Shaping a minibinder against a Bacteroidota SRPBCC protein

The target is an SRPBCC domain-containing protein from Bacteroidota, possibly one domain of a longer chain.

Target sequence: MKTQEITESTATESFEYSFESSKSPEEVFQVLMEIDQWWSGLHGETIAGESQKLNDEFAFRAGKGAHYSKQKLIEFLPNKRIGWQVLESNLSFLKDSSEWTDTKIGFDISEKEHGTLVTFTHEGLVPQFECYTSCAGAWTKYMENLEEKLT

Starting binder, 94 residues: SSELLERAEERMLNFLRRQLGVSEEDINELRKKLEKKLEKAKTISEVKEAFKETFEEGARKAGLEEEDEEDLEEMNDFMMDFIFGDLEAEEENQ

Backbone model:
Amino acid sequence: MKTQEITESTATESFEYSFESSKSPEEVFQVLMEIDQWWSGLHGETIAGESQKLNDEFAFRAGKGAHYSKQKLIEFLPNKRIGWQVLESNLSFLKDSSEWTDTKIGFDISEKEHGTLVTFTHEGLVPQFECYTSCAGAWTKYMENLEEKLT
Amino acid sequence: SSELLERAEERMLNFLRRQLGVSEEDINELRKKLEKKLEKAKTISEVKEAFKETFEEGARKAGLEEEDEEDLEEMNDFMMDFIFGDLEAEEENQ
């Protein structure tokens, strides 16, 4: 990767991954409502709770508890947007184990002429986070699997 | 770099302390053993083996036994991805 000269030298962009799907916005949205359809398959993940209506909460665990986080459904626009706020987190290997707390994760769904644009964002997960390289790597793997499922 | 190795070390020891309940005395002993192994390691594979051996020793101090082997492997796989991500990225840039 080439270093780009930036006068501010602060990269504050949140993690983002976009892909186009051959599925309709409704089909995409239905898959995303099932957390284990997109947030599984790497590290023995378990999901406890619900994500069917605003204010539902679910807990995510990976790596036999090395990662614990609890999410609350705060944005729910059928076929357009689904989003969660991280209410609490314990990434037990990090210096600040609560690093994810108060960040937001979500998907934007946009209909295109010949498909559906799906954009995943982890708002607040920025390069300055201790976990950024590893967390972005894991999100990329999850999103590549989701992309394959939806294309 | 030695800064990335120190970070990886602290991540592993934090997991052992917080998730597995390893005592501070045992943490200090494990740190010393790991650092001695790292002084001898010359490849990334040898570094990873040193971490794996030290983690398994810590898990045994926490009471995990041979019947817990699948859980240990899963914990190790997670830790390898999250301990060494930064180190592998820096190595590619050299």

The target's site includes His43, a loop and strand stretch from Ala62 to His67, a loop around Phe93, and Glu130 with the helix beyond it. The binder meets it with helices 1 and 4. Every structure and outcome here is computed, with no affinity measured. Each trial makes substitutions in the working design, the best binder so far.

Q: Is Asn14Tyr/Phe78Leu predicted to benefit engagement of the target?

A: No, it is highly detrimental. The binder's Phe78 in helix 4 nestles among target His43, Ala62, Gly63, Ala66, His67 and Phe93, and leucine loses His67 and Phe93. In helix 1, Tyr14 gives up asparagine's contact with target Phe93 and only grazes the neighboring residues. Either substitution could be responsible.

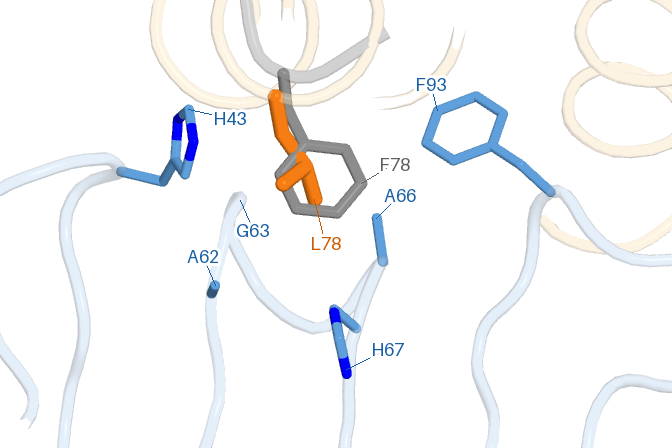
Phe78Leu beside target His43, Ala66, His67 and Phe93, with the old side chain gray, the new one orange and the target blue. Here and below, any dashes link polar atoms that lie close in one sampled model; the discussion ignores those that don't recur across predictions.

Q: Is the Phe82Met/Gly85Ala variant expected to bind better or worse?

A: Better, and it becomes the working design. In helix 4, Met82 keeps target Phe93 and Ser134 but drops phenylalanine's other contacts. Ala85 rests against target Thr133 and Ser134, which glycine hardly reaches. Alanine's methyl may fill a gap and steady the helix, though the credit belongs to the pair.

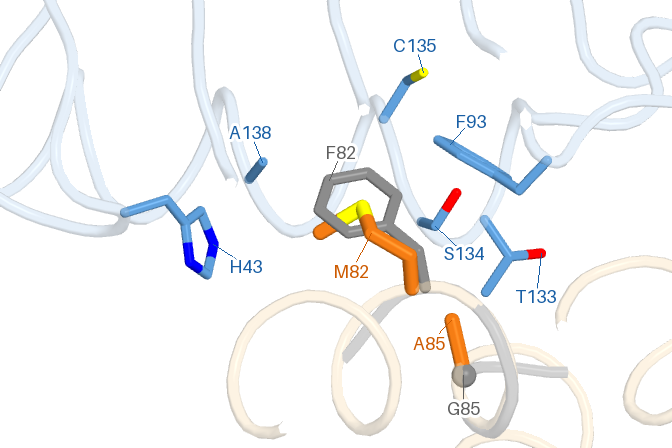
Phe82Met/Gly85Ala with target Phe93, Thr133 and Ser134.

Q: Does Phe78Met/Ala85Asn hurt predicted binding?

A: Yes, badly. Met78 reaches target His67 but loses Phe93, while Asn85 keeps target Ser134 and loses Thr133. A flexible chain may be a poor stand-in for a flat ring, and asparagine may not suit the close fit at 85.

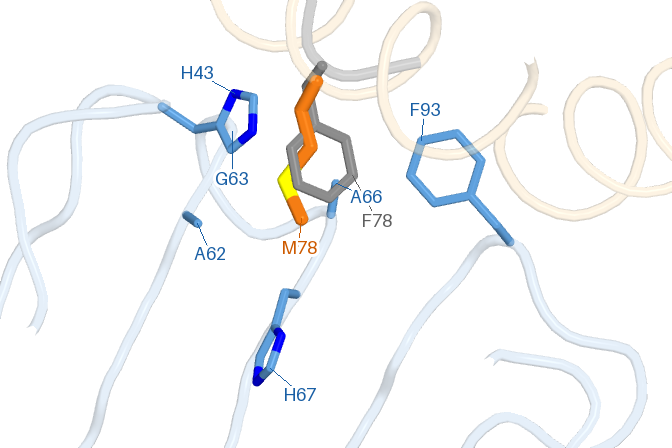
Phe78Met with target His43, His67 and Phe93.

Q: Can Phe15Tyr/Phe78Leu be expected to benefit the interaction?

A: No, it is detrimental. Tyr15 in helix 1 keeps target Ala66 and Phe93 and adds hydrogen bonds to the backbone of Gly63 and Lys64. But Leu78 again loses target Phe93, and the binder's Glu74 loses its salt bridge to target Lys64. The new hydrogen bonds seem not to cover these losses.

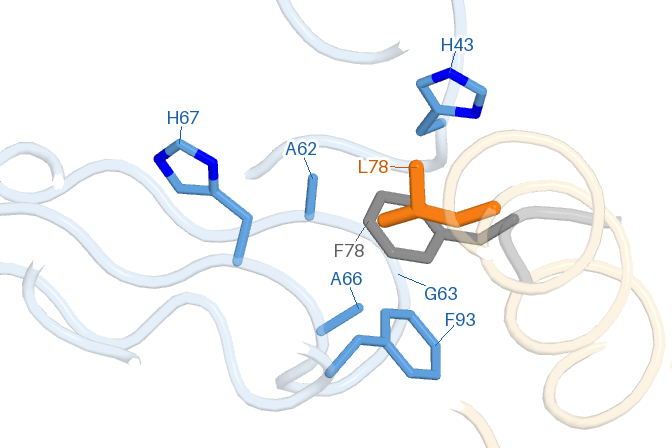
Phe78Leu with target Ala62, Ala66 and Phe93.

Q: Would Phe78His bind better or worse in the model?

A: Far worse. Histidine keeps target His43 and Gly63 but loses Ala62, Ala66 and Phe93, and the salt bridge to target Lys64 from binder Glu74 also goes. As a lone substitution, it suggests that a smaller, polar ring cannot satisfy this largely hydrophobic pocket.

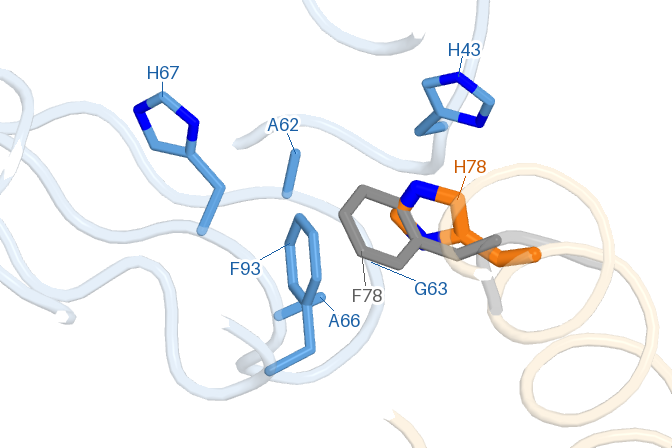
Phe78His with target His43, Gly63, Ala66 and Phe93.

Q: Is Arg18Phe/Gln19Asp predicted to hurt binding?

A: Yes, severely. Arg18 in helix 1 hydrogen bonds to the target backbone at Ser92, Leu94 and Lys95. Phenylalanine has no side-chain donor and finds no lasting contact. Asp19 trades glutamine's hydrogen bond to the backbone of target Gly65 for one to Ser92. Losing these backbone bonds is a plausible cause.

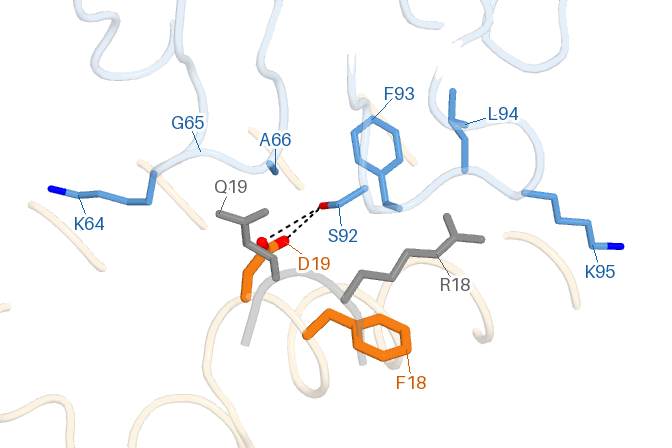
Arg18Phe/Gln19Asp with target Gly65, Ser92, Leu94 and Lys95.

Q: Does Arg11Asn/Met75Gln count as a predicted benefit?

A: No, it is inconsequential. Asn11 in helix 1 still touches target Phe93 and hydrogen bonds to Glu130, without arginine's salt bridge. Gln75 in helix 4 lies against target Lys64 as methionine does. The salt bridge appears dispensable, and the working design stays.

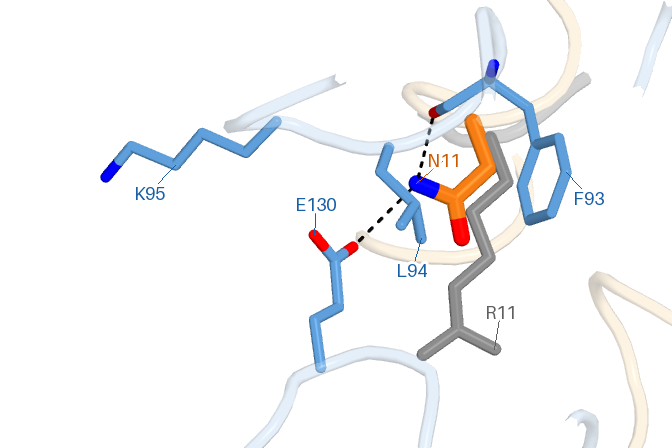
Arg11Asn with target Phe93 and Glu130.

Q: Is the Phe15Leu variant predicted to bind better or worse?

A: Better, so it is carried forward. Leucine touches the same target residues, Ala66 and Phe93. Meanwhile binder Gln19 gains contact with target Ala66 and a hydrogen bond to the Lys64 backbone, and binder Asp81 regains one to target His43. The smaller hydrophobic side chain may let its neighbors settle closer.

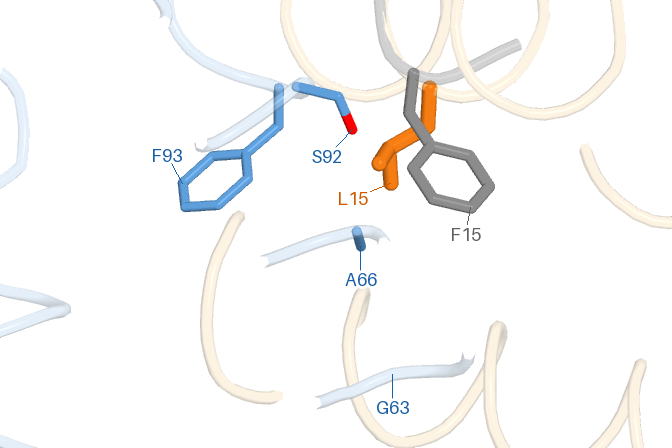
Phe15Leu with target Ala66 and Phe93.

Q: Does Arg11Gln/Asp86Glu hurt computed binding?

A: No, it helps, and both substitutions join the working design. Gln11 keeps target Phe93 and replaces the Glu130 salt bridge with a hydrogen bond. Glu86 in helix 4 leans on target Thr133, where aspartate makes a hydrogen bond. These exchanges do not readily explain the gain.

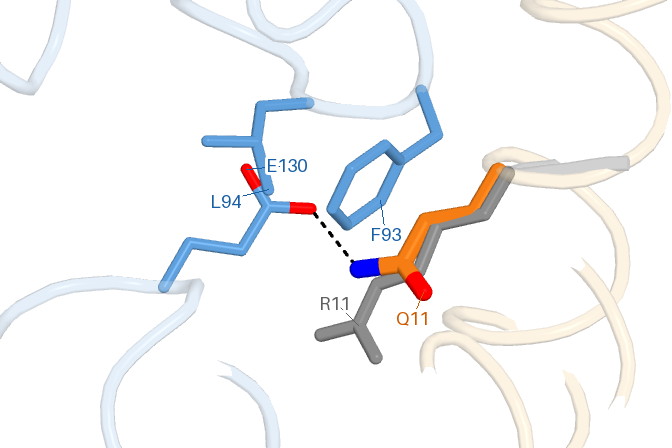
Arg11Gln with target Phe93 and Glu130.

Q: Can Arg7Lys/Gln19Phe be regarded as beneficial in the prediction?

A: No, it makes little difference and is not kept. Lys7 in helix 1 hydrogen bonds to the backbone of target Glu130, which arginine only brushes. Phe19 gives up hydrogen bonds to target Gly65 and Ser92 and lies along Lys64, Gly65 and Ala66. Gains and losses may cancel.

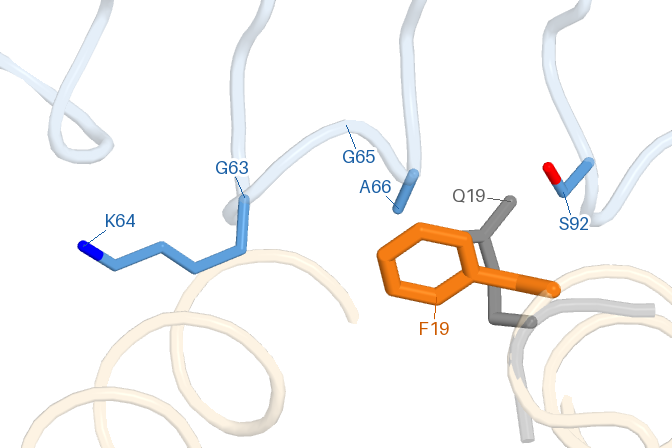
Gln19Phe with target Lys64, Gly65, Ala66 and Ser92.

Q: Should Phe78Ile bind better or worse, by prediction?

A: Much worse. Isoleucine retains only target His43 and Gly63. Binder Asp81 also loses its salt bridge to target Lys141, and binder Met82 loses target Ser134 and Cys135. Hydrophobicity alone seems insufficient, probably because a short, branched side chain cannot span the pocket.

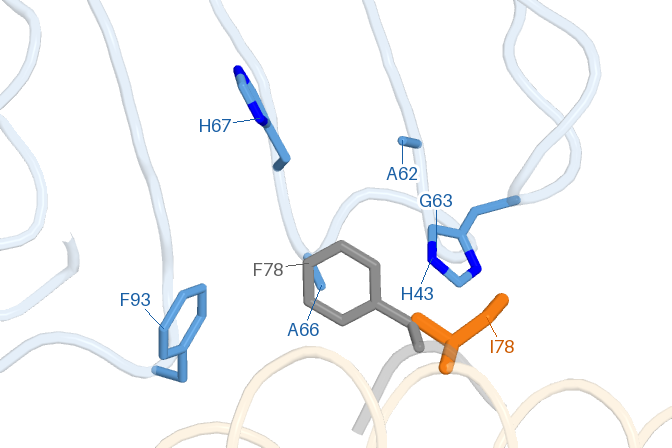
Phe78Ile with target His43, Gly63, His67 and Phe93.

Q: Is Gln19Phe/Ile44Leu expected to hurt binding?

A: No, binding is essentially unchanged, and the working design stands. Phe19 again swaps hydrogen bonds for contact along target Lys64 to Ala66. Binder position 44, in helix 3, makes no persistent target contact with either residue. This supports the idea that position 19 accepts either way of meeting the target.

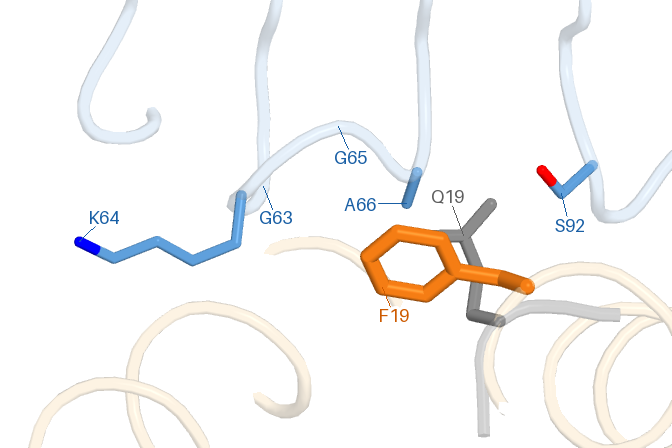
Gln19Phe with target Lys64, Gly65 and Ala66.

Q: Is Arg18Asn/Asn76Leu a computed benefit?

A: No, it is about neutral and is left behind. Asn18 keeps the backbone hydrogen bond to target Ser92 but not Leu94, and binder Gln19 shifts its bonds to the backbone of target Gly63 and Lys64. Position 76 in helix 4 stays out of the interface. A shorter donor at 18 may be enough.

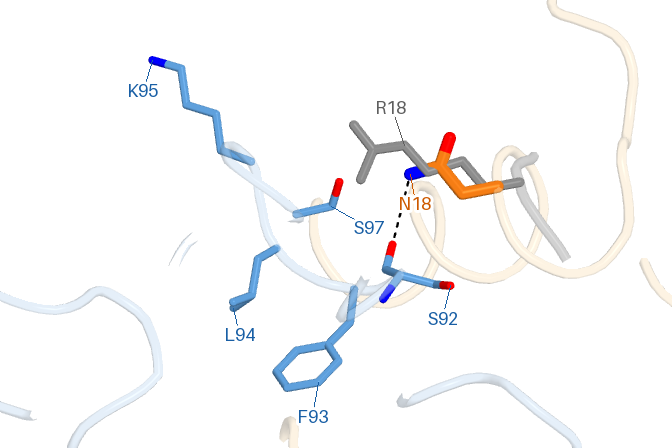
Arg18Asn with target Ser92 and Leu94.

Q: Would Asp81Gln/Met82Gln be expected to bind better or worse?

A: Worse. Gln81 still touches target His43 but loses aspartate's hydrogen bond to it and the salt bridge to Lys141. Gln82 picks up a hydrogen bond to target His43 while losing Phe93 and Cys135. The lost charge, the lost hydrophobic contact or both may matter.

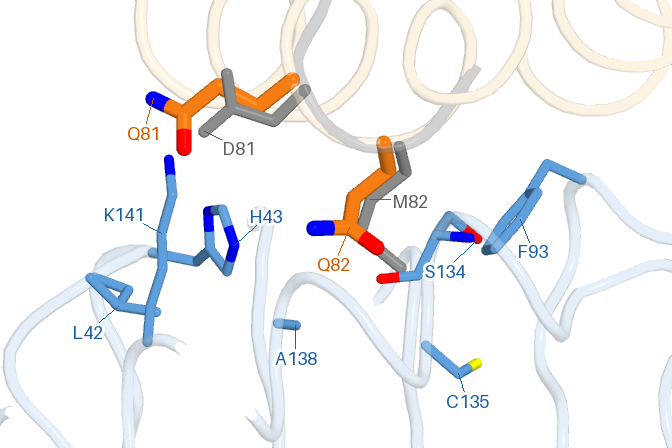
Asp81Gln/Met82Gln with target His43, Phe93, Cys135 and Lys141.

Q: Does Gln11Leu/Met75Ser hurt binding in the model?

A: Yes, greatly. The variant cannot be placed reliably on the target, so its contacts are unknown. Leucine cannot make glutamine's hydrogen bond to target Glu130, and serine may be too short to reach target Lys64, but both reasons are conjecture.

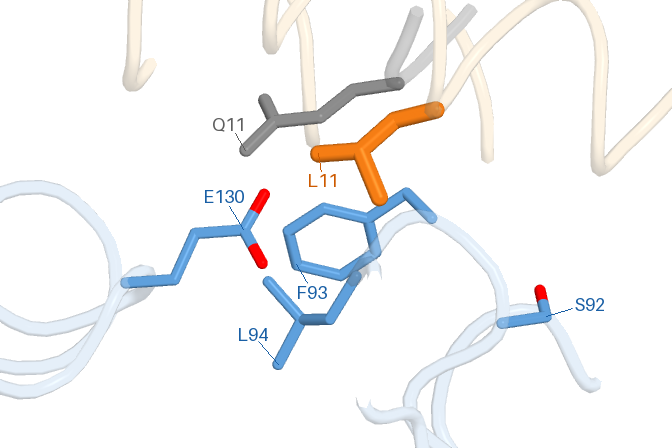
Gln11Leu laid onto the working design's pose, with target Phe93 and Glu130.

Q: Is Asp71Tyr/Phe78Lys predicted to be beneficial?

A: No, it is strongly detrimental, again with no dependable bound arrangement. Tyrosine removes the charge with which Asp71 in helix 4 pairs with target Lys64, and lysine would put a charge into the pocket that holds binder Phe78. Either could plausibly disrupt the interface.

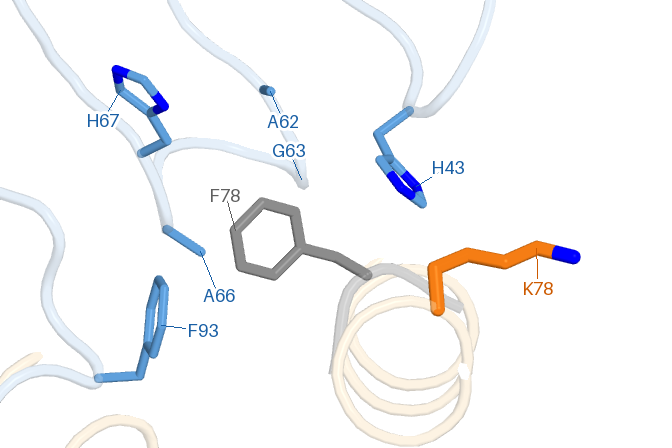
Phe78Lys laid onto the working design's pose, with target His43, Ala66 and Phe93.

The best design overall carries Arg11Gln/Phe15Leu/Phe82Met/Gly85Ala/Asp86Glu. It is predicted to bind far better than the start, with a confidently modelled interface.

Final sequence: SSELLERAEEQMLNLLRRQLGVSEEDINELRKKLEKKLEKAKTISEVKEAFKETFEEGARKAGLEEEDEEDLEEMNDFMMDMIFAELEAEEENQ

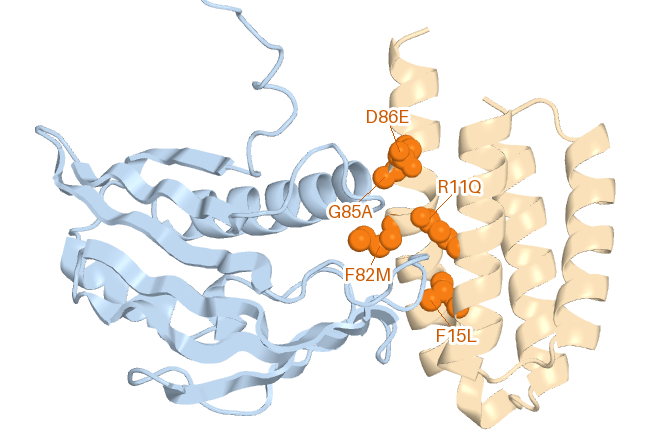
The final complex, with the target pale blue, the binder pale orange and side chains that differ from the start as orange spheres.

Above all, the predictions favor phenylalanine at binder position 78, in the pocket between target His43, Ala66 and Phe93. Every variant replacing it fares worse, including lone changes to histidine and isoleucine. Around it they favor leucine at 15 and methionine at 82 against target Phe93, with alanine at 85 and glutamate at 86 by target Thr133, though only Leu15 is tested alone.

At the rim, the favored binder has a hydrogen bond donor at 11 for target Glu130 and another at 18 for the backbone around target Ser92. Its acidic Asp71 and Glu74 meet target Lys64, as does the long side chain at 75, while its Asp81 meets target His43 and Lys141. Position 19 tolerates glutamine or phenylalanine. The predictions argue against replacing Phe78 and, less certainly because the substitutions come in pairs, against removing those donors and acids, shortening 75 or making 82 polar.